# A minibinder for the 17.1 kDa protein of phage T4

A phenylalanine on one of the target's helices marked the middle of the binding site, a patch of nonpolar side chains interspersed with polar and charged ones. The target was the uncharacterized 17.1 kDa protein of the Gp30-rIII intergenic region of Enterobacteria phage T4, and the binder was an 83-residue minibinder that faced it with four strands.

Target sequence: MSELEIRSNFRWPSCALSNFAQWPFVMDGIQFGGLEGFLQGCKVKNVEQQRRIFGLSGLAAQQAGRSYARAQDRGTLFWLGVPFSRYSPAWKELYTNAYFEAAIQNKGFRDALQASKGKVLKHSIASGLTKDDTILTEAEFIDVLNLLRDSL

Starting binder sequence: MSDEELIKELEEVAEEYRKKYGDIEIELVEPGLFAIKLKGKISEEEAEEMVDKMAEKIIAANSDVNVLIIFPINRLYVLFRLK

All structures and outcomes here were predicted by computation, and none was checked by experiment. A script made each candidate by editing the reference, meaning the best design up to that point. Edits always refer to the binder.

1. Y77S gave a far better predicted binder. The tyrosine, on strand 4, had rested against target N97 and F100. Serine still touched F100 and formed a hydrogen bond to N97. Binder L79 left target S151, but on strand 2, binder L33, A35 and K37 gained contact with target L152, I104 and F100, respectively. Removing the large ring probably let the sheet settle closer. This candidate became the reference.

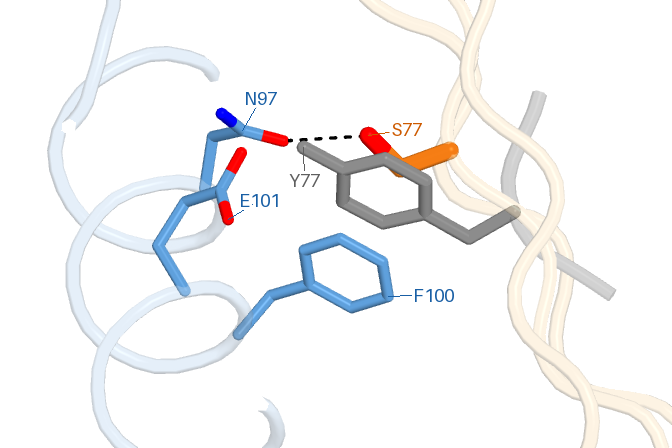
Y77S is shown with target N97, F100 and E101, with the old side chain in gray, the new one in orange and target residues in blue. Throughout, dashed lines are the polar contacts of just the one model drawn; a bond that most other predictions lack is treated as absent in the text.

2. The predicted effect of L33I was strongly negative. The strand 2 leucine had lain against target L152, whereas with isoleucine the binder could not be placed reliably. Isoleucine is equally nonpolar but branches nearer the backbone, which suggests that shape mattered here.

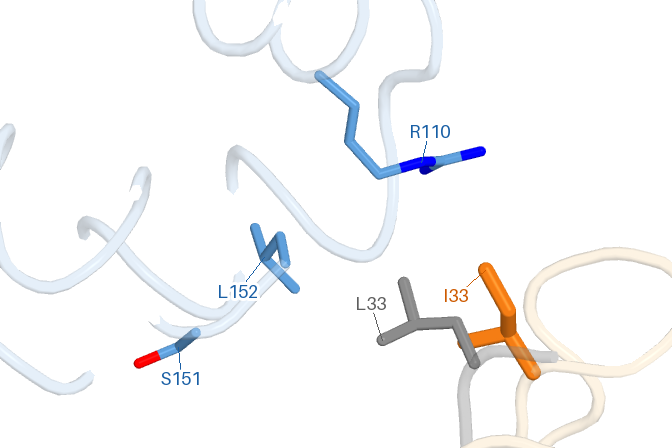
L33I is shown with target R110, S151 and L152.

3. L68N was far inferior by the score. Leucine on strand 3 had touched target L147 and S151. Asparagine stayed against S151 and hydrogen-bonded to it but gave up L147, and binder L33 and R81 both lost target L152. The new polar bond apparently could not repay the loss of nonpolar packing.

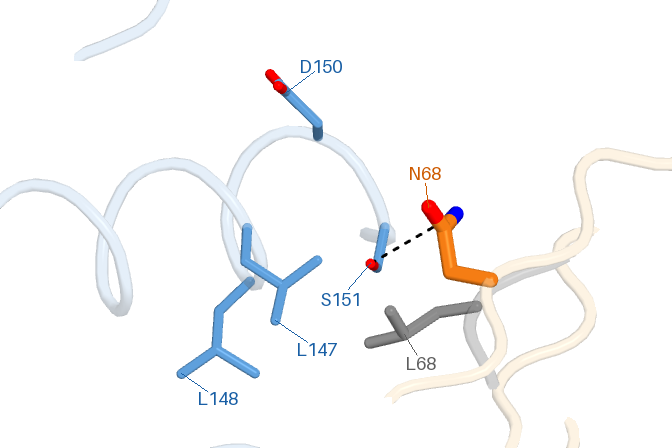
L68N appears beside target L147, L148, D150 and S151.

4. The candidate carrying K37R, N66T and L68A was expected to be a much weaker binder. On strand 2, arginine kept the lysine's salt bridge to target E101 but not its packing against F100 and I104. On strand 3, threonine lost the asparagine's hydrogen bond to the backbone of target D150, and alanine only grazed the target where leucine had met L147 and S151. Each edit removed something, so none could be blamed alone.

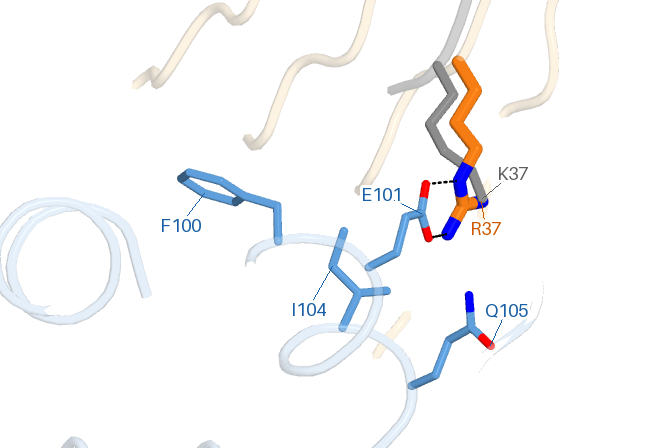
K37R is drawn with target F100, E101, I104 and Q105.

5. K37R alone made a poorer predicted binder. The salt bridge to target E101 again survived, while the side chain moved from target F100 and I104 onto the glutamate. Lysine seemed to serve in two ways, pairing its charge while laying its methylene chain on the nonpolar patch, and arginine reproduced only the first.

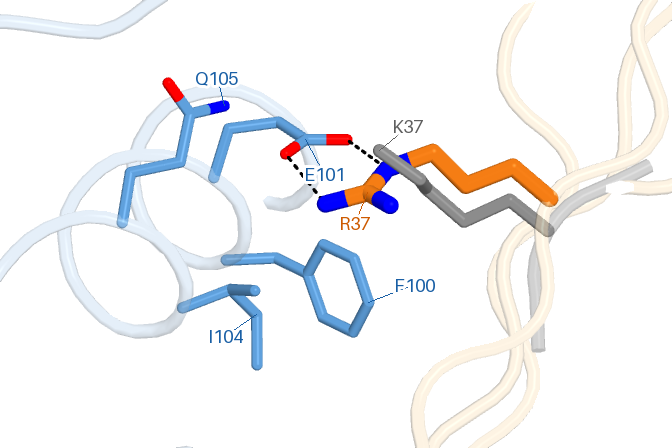
The single edit K37R is shown near target F100, E101, I104 and Q105.

6. Together, E30D, P72G and R81K were superior by the score. Aspartate on strand 1 retained the salt bridge to target R110, and lysine on strand 4 retained the contact with target L152. The loop glycine, like the proline before it, scarcely reached the target. Nearby, the backbone of binder F71 and residue R75 gained hydrogen bonds to target N97, and R75 paired with target E101, although other contacts lapsed, including the bridge from binder K39 to target D28. A more flexible loop may have allowed this rearrangement, but no edit was isolated. All three passed into the reference.

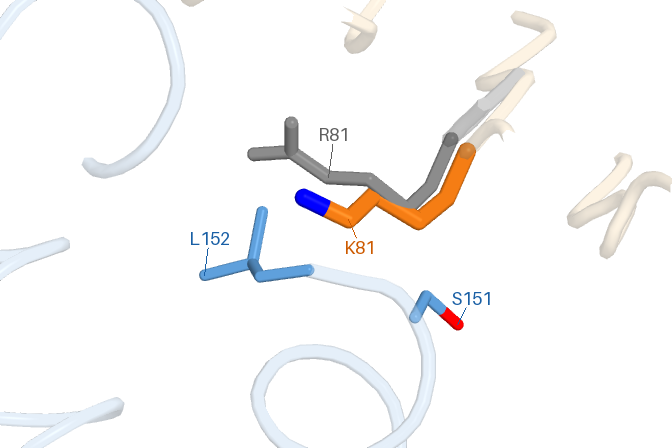
R81K is shown with target S151 and L152.

7. Combining Y17F, V29R and G72P had a large negative predicted effect, and no dependable binding geometry emerged. Binder Y17, in helix 1, had made no lasting target contact, and G72 very little, but V29 on strand 1 had nestled against target I104 and R110. Placing a positive charge beside that arginine was a plausible cause, though the other edits may have contributed.

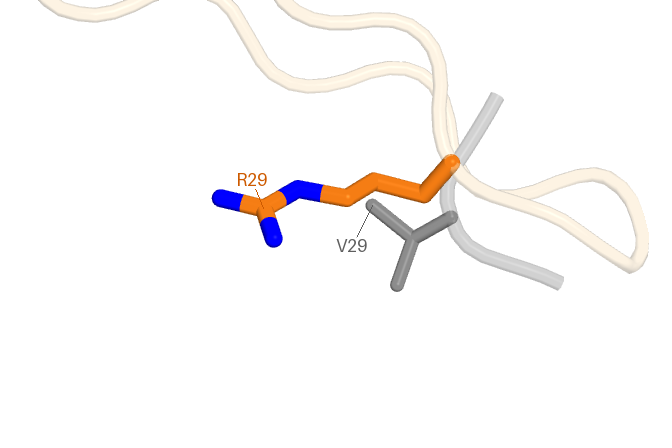
V29R is shown with the old binder laid onto the new pose, and no target residue near enough to draw.

8. N66L yielded a far poorer predicted binder. The strand 3 asparagine had only brushed target D150 and S151, yet with leucine the binder's position became uncertain. Such marginal contacts did not explain the result.

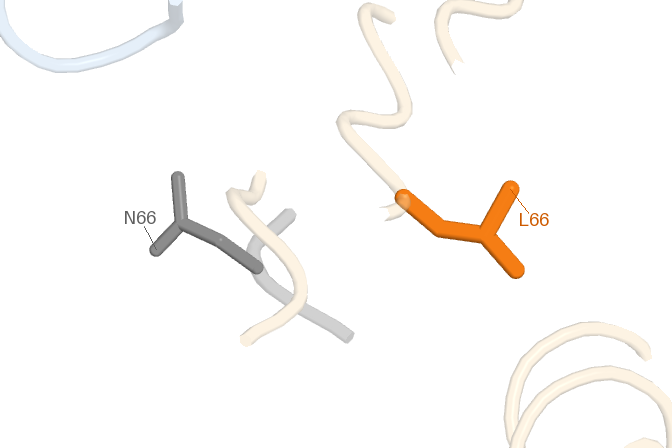
N66L is shown with the old binder superimposed on the new pose, and no target residue within drawing range.

9. With V29W, the design was expected to be a much weaker binder. Valine's fit against target I104 and R110 gave way to a complex that could not be modelled with confidence. Tryptophan, like the arginine in candidate 7, may have been too large for this spot.

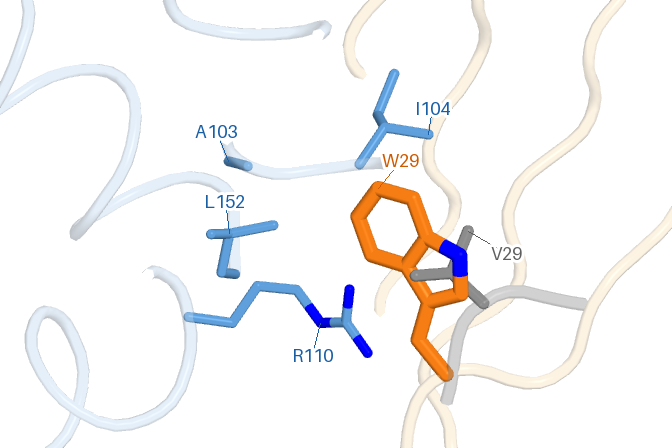
V29W appears with target A103, I104, R110 and L152.

10. K37R, F71P and S77R together were about level with the reference, which was retained. Binder R37 again left target F100 and I104 while holding E101. Proline on strand 3 preserved the backbone hydrogen bond to target N97. Binder R77 stayed against target F100 and traded serine's bond to N97 for a salt bridge to E101, as binder R75 lost its polar links to both. Gains and losses may have cancelled.

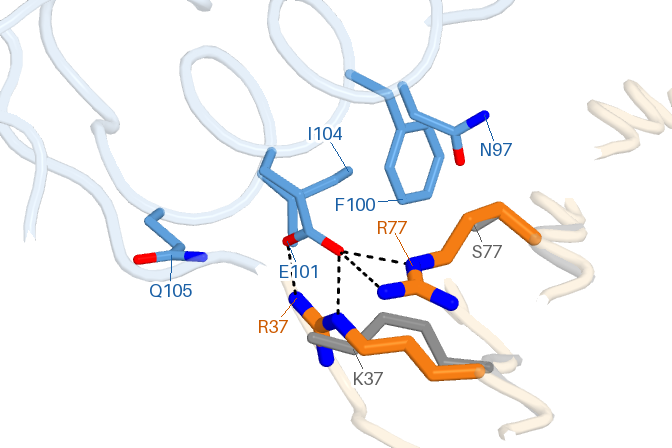
K37R and S77R are drawn with target N97, F100, E101, I104 and Q105.

11. R75N proved far inferior by the score. From strand 4, arginine had bridged target D28 and E101 while lying against N97 and hydrogen-bonding to it. Asparagine hardly reached N97, and binder K37 and L79 lost their contacts with target F100. A short, neutral side chain was presumably a poor match for this acidic part of the site.

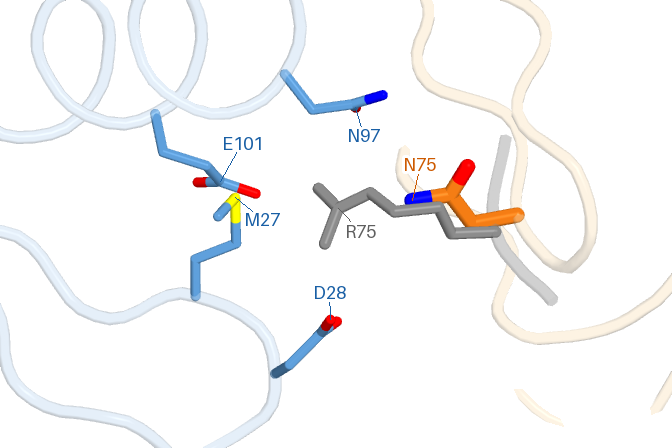
R75N is shown with target M27, D28, N97 and E101.

12. The set K37R, R75Y and K81I produced a much poorer predicted binder. Tyrosine lay against target N97 and hydrogen-bonded to the backbone of target E93, but could not replace the salt bridges. Binder R37 lacked the lysine's nonpolar contacts, and I81 touched target S151 in place of L152. Lost charge pairing and altered packing could both have contributed.

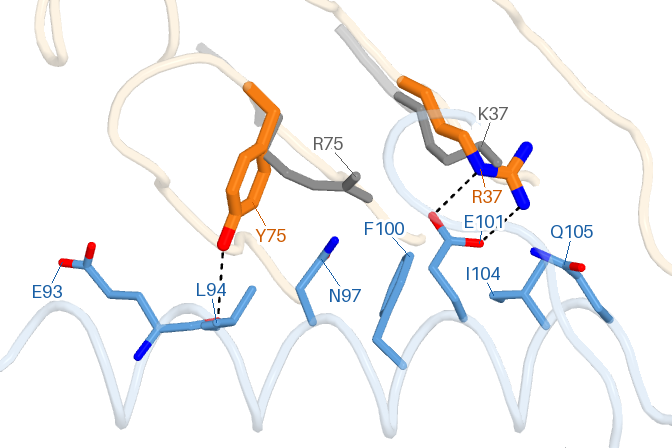
R75Y and K37R appear with target residues including E93, N97, F100, E101 and I104.

13. For G72F, the predicted effect was strongly negative. Where glycine had made only glancing contact, the ring packed against target E93 and T96. Meanwhile binder F71 and R75 lost their hydrogen bonds to target N97, and R75 its bridge to target E101. The bulky residue may have gained its contacts by displacing the surrounding loop.

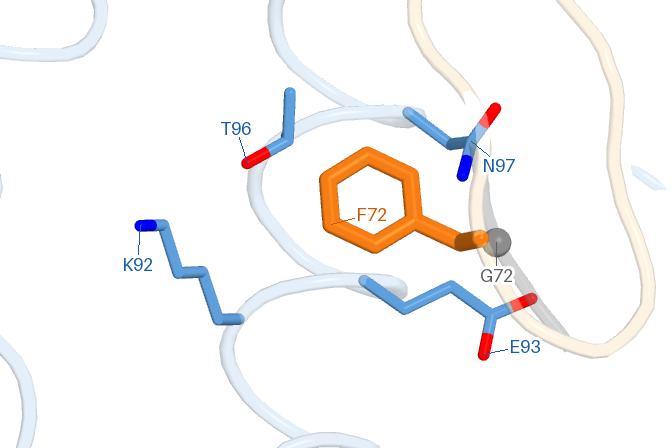
G72F is shown with target K92, E93, T96 and N97, with the old binder laid onto the new pose.

14. S77R alone was expected to give a far weaker binder. Arginine kept contact with target F100 and paired with E101, but the hydrogen bonds to target N97 from binder positions 71, 75 and 77 disappeared, and binder K37 left F100. As with the starting tyrosine, bulk here seemed costly. The cost apparently depended on the neighbours, since candidate 10 had tolerated the same arginine alongside K37R and F71P.

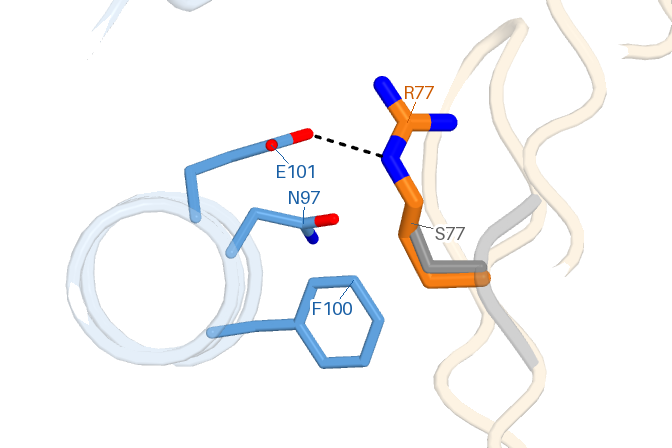
S77R is drawn beside target N97, F100 and E101.

15. R75S was inferior by the score. Serine made no persistent contact where arginine had engaged target D28, N97 and E101, again pointing to a need for reach and charge. The contacts did not show why it cost less than asparagine.

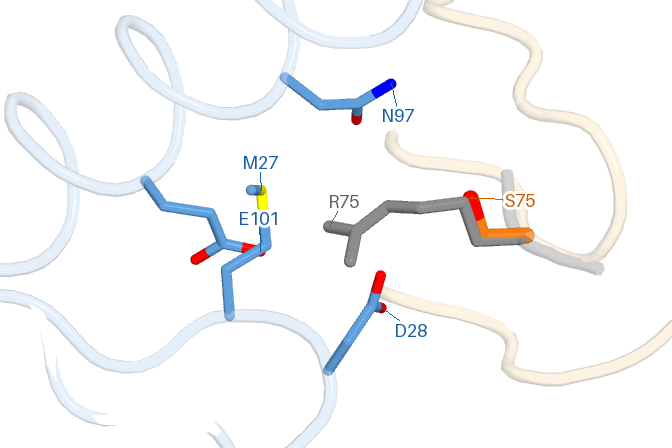
R75S is shown with target M27, D28, N97 and E101.

16. D30Q, L68H and F71Y made a far poorer predicted binder, with no trustworthy placement on the target. Glutamine removed the charge that had paired with target R110, histidine put a polar ring where leucine had met target L147 and S151, and tyrosine altered the residue whose backbone had bonded to target N97. Their separate shares remained unknown.

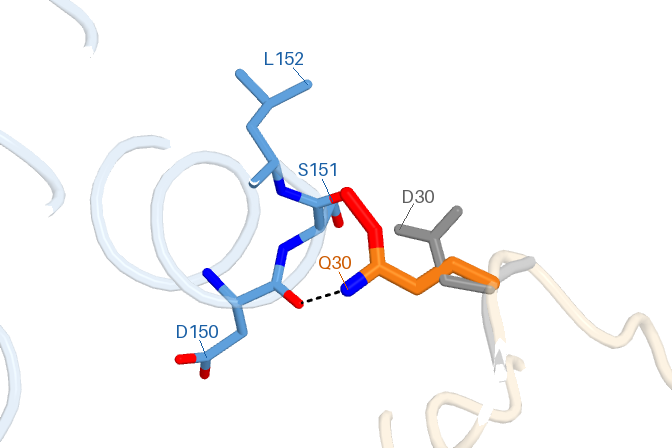
D30Q appears with target D150, S151 and L152, with the old binder superimposed on the new pose.

17. D30Y had a large negative predicted effect. The salt bridge to target R110 vanished, and tyrosine merely skimmed R110 and L152. Binder V29 and L33 also lost target I104 and L152, respectively, and binder K81 came near the like charge of target K117. The acid had probably helped hold this edge of the sheet in position.

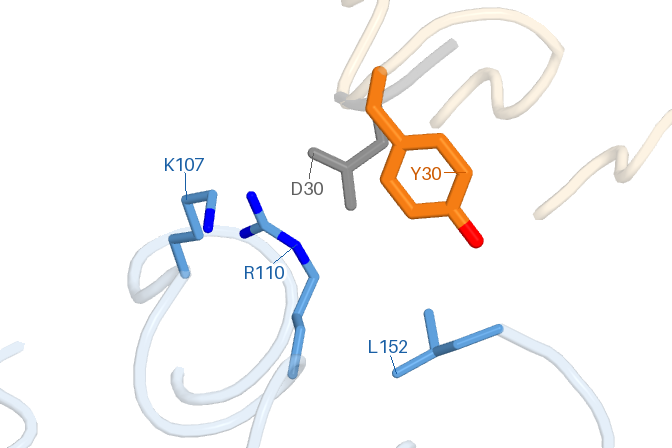
D30Y is drawn with target K107, R110 and L152.

18. The R75H candidate was expected to be a weaker binder. Histidine still rested on target N97 but lacked arginine's hydrogen bond to it and the bridges to target D28 and E101. Being shorter and mostly uncharged at neutral pH, it seemed only a partial substitute.

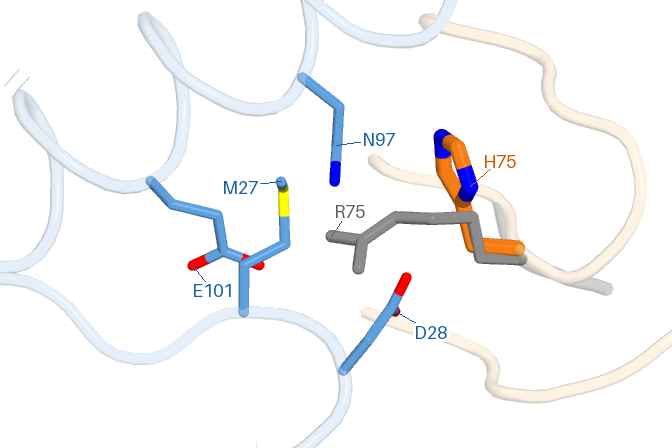
R75H is shown near target M27, D28, N97 and E101.

19. F71L was slightly superior by the score. This strand 3 position lost its backbone hydrogen bond to target N97, and leucine only grazed target E93. Binder R75 also gave up its hydrogen bond to N97 and its bridge to E101, pairing now with target D28 and E93. The contacts did not account for the small gain. The edit was kept.

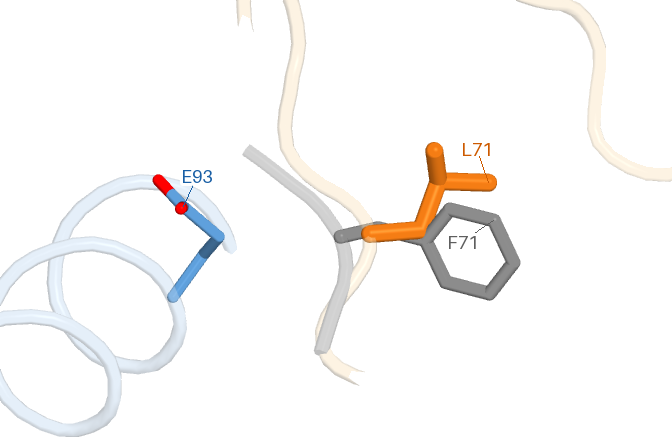
F71L is shown with target E93.

Candidate 19 was the best design overall. It carried E30D, F71L, P72G, Y77S and R81K, was a far better predicted binder than the start, and had a confidently modelled interface.

Final binder sequence: MSDEELIKELEEVAEEYRKKYGDIEIELVDPGLFAIKLKGKISEEEAEEMVDKMAEKIIAANSDVNVLIILGINRLSVLFKLK

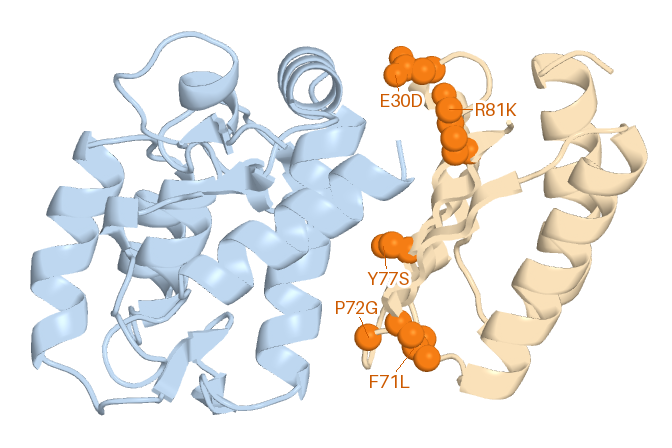
The whole final complex is shown with the target in pale blue, the binder in pale orange and the side chains that differ from the start as orange spheres.

The predictions favored a sheet that covered target F100, I104, L147 and L152 with small or medium nonpolar side chains, supplied by binder V29, L33, A35, L68, I70 and L79. Of these, A35, I70 and L79 were never varied. Near the centre, they favored serine at binder position 77, small enough to fit beside target F100 while hydrogen-bonding to N97. They also favored complementary charges: an acid at position 30 for target R110, lysine at 37 to pair with target E101 while covering F100 and I104, and arginine at 75 for target D28 and a nearby glutamate. The hydrogen bonds from binder positions 71 and 75 to target N97 were dispensable, as the final design lacked them.

On the binder, the predictions disfavored bulk at 29 and 72, and at 77 unless other residues changed with it. They also went against isoleucine at 33, leucine at 66, a polar residue at 68, and loss of charge at 30 or 75. A new hydrogen bond or salt bridge was seldom worth having when it came at the expense of the surrounding nonpolar packing.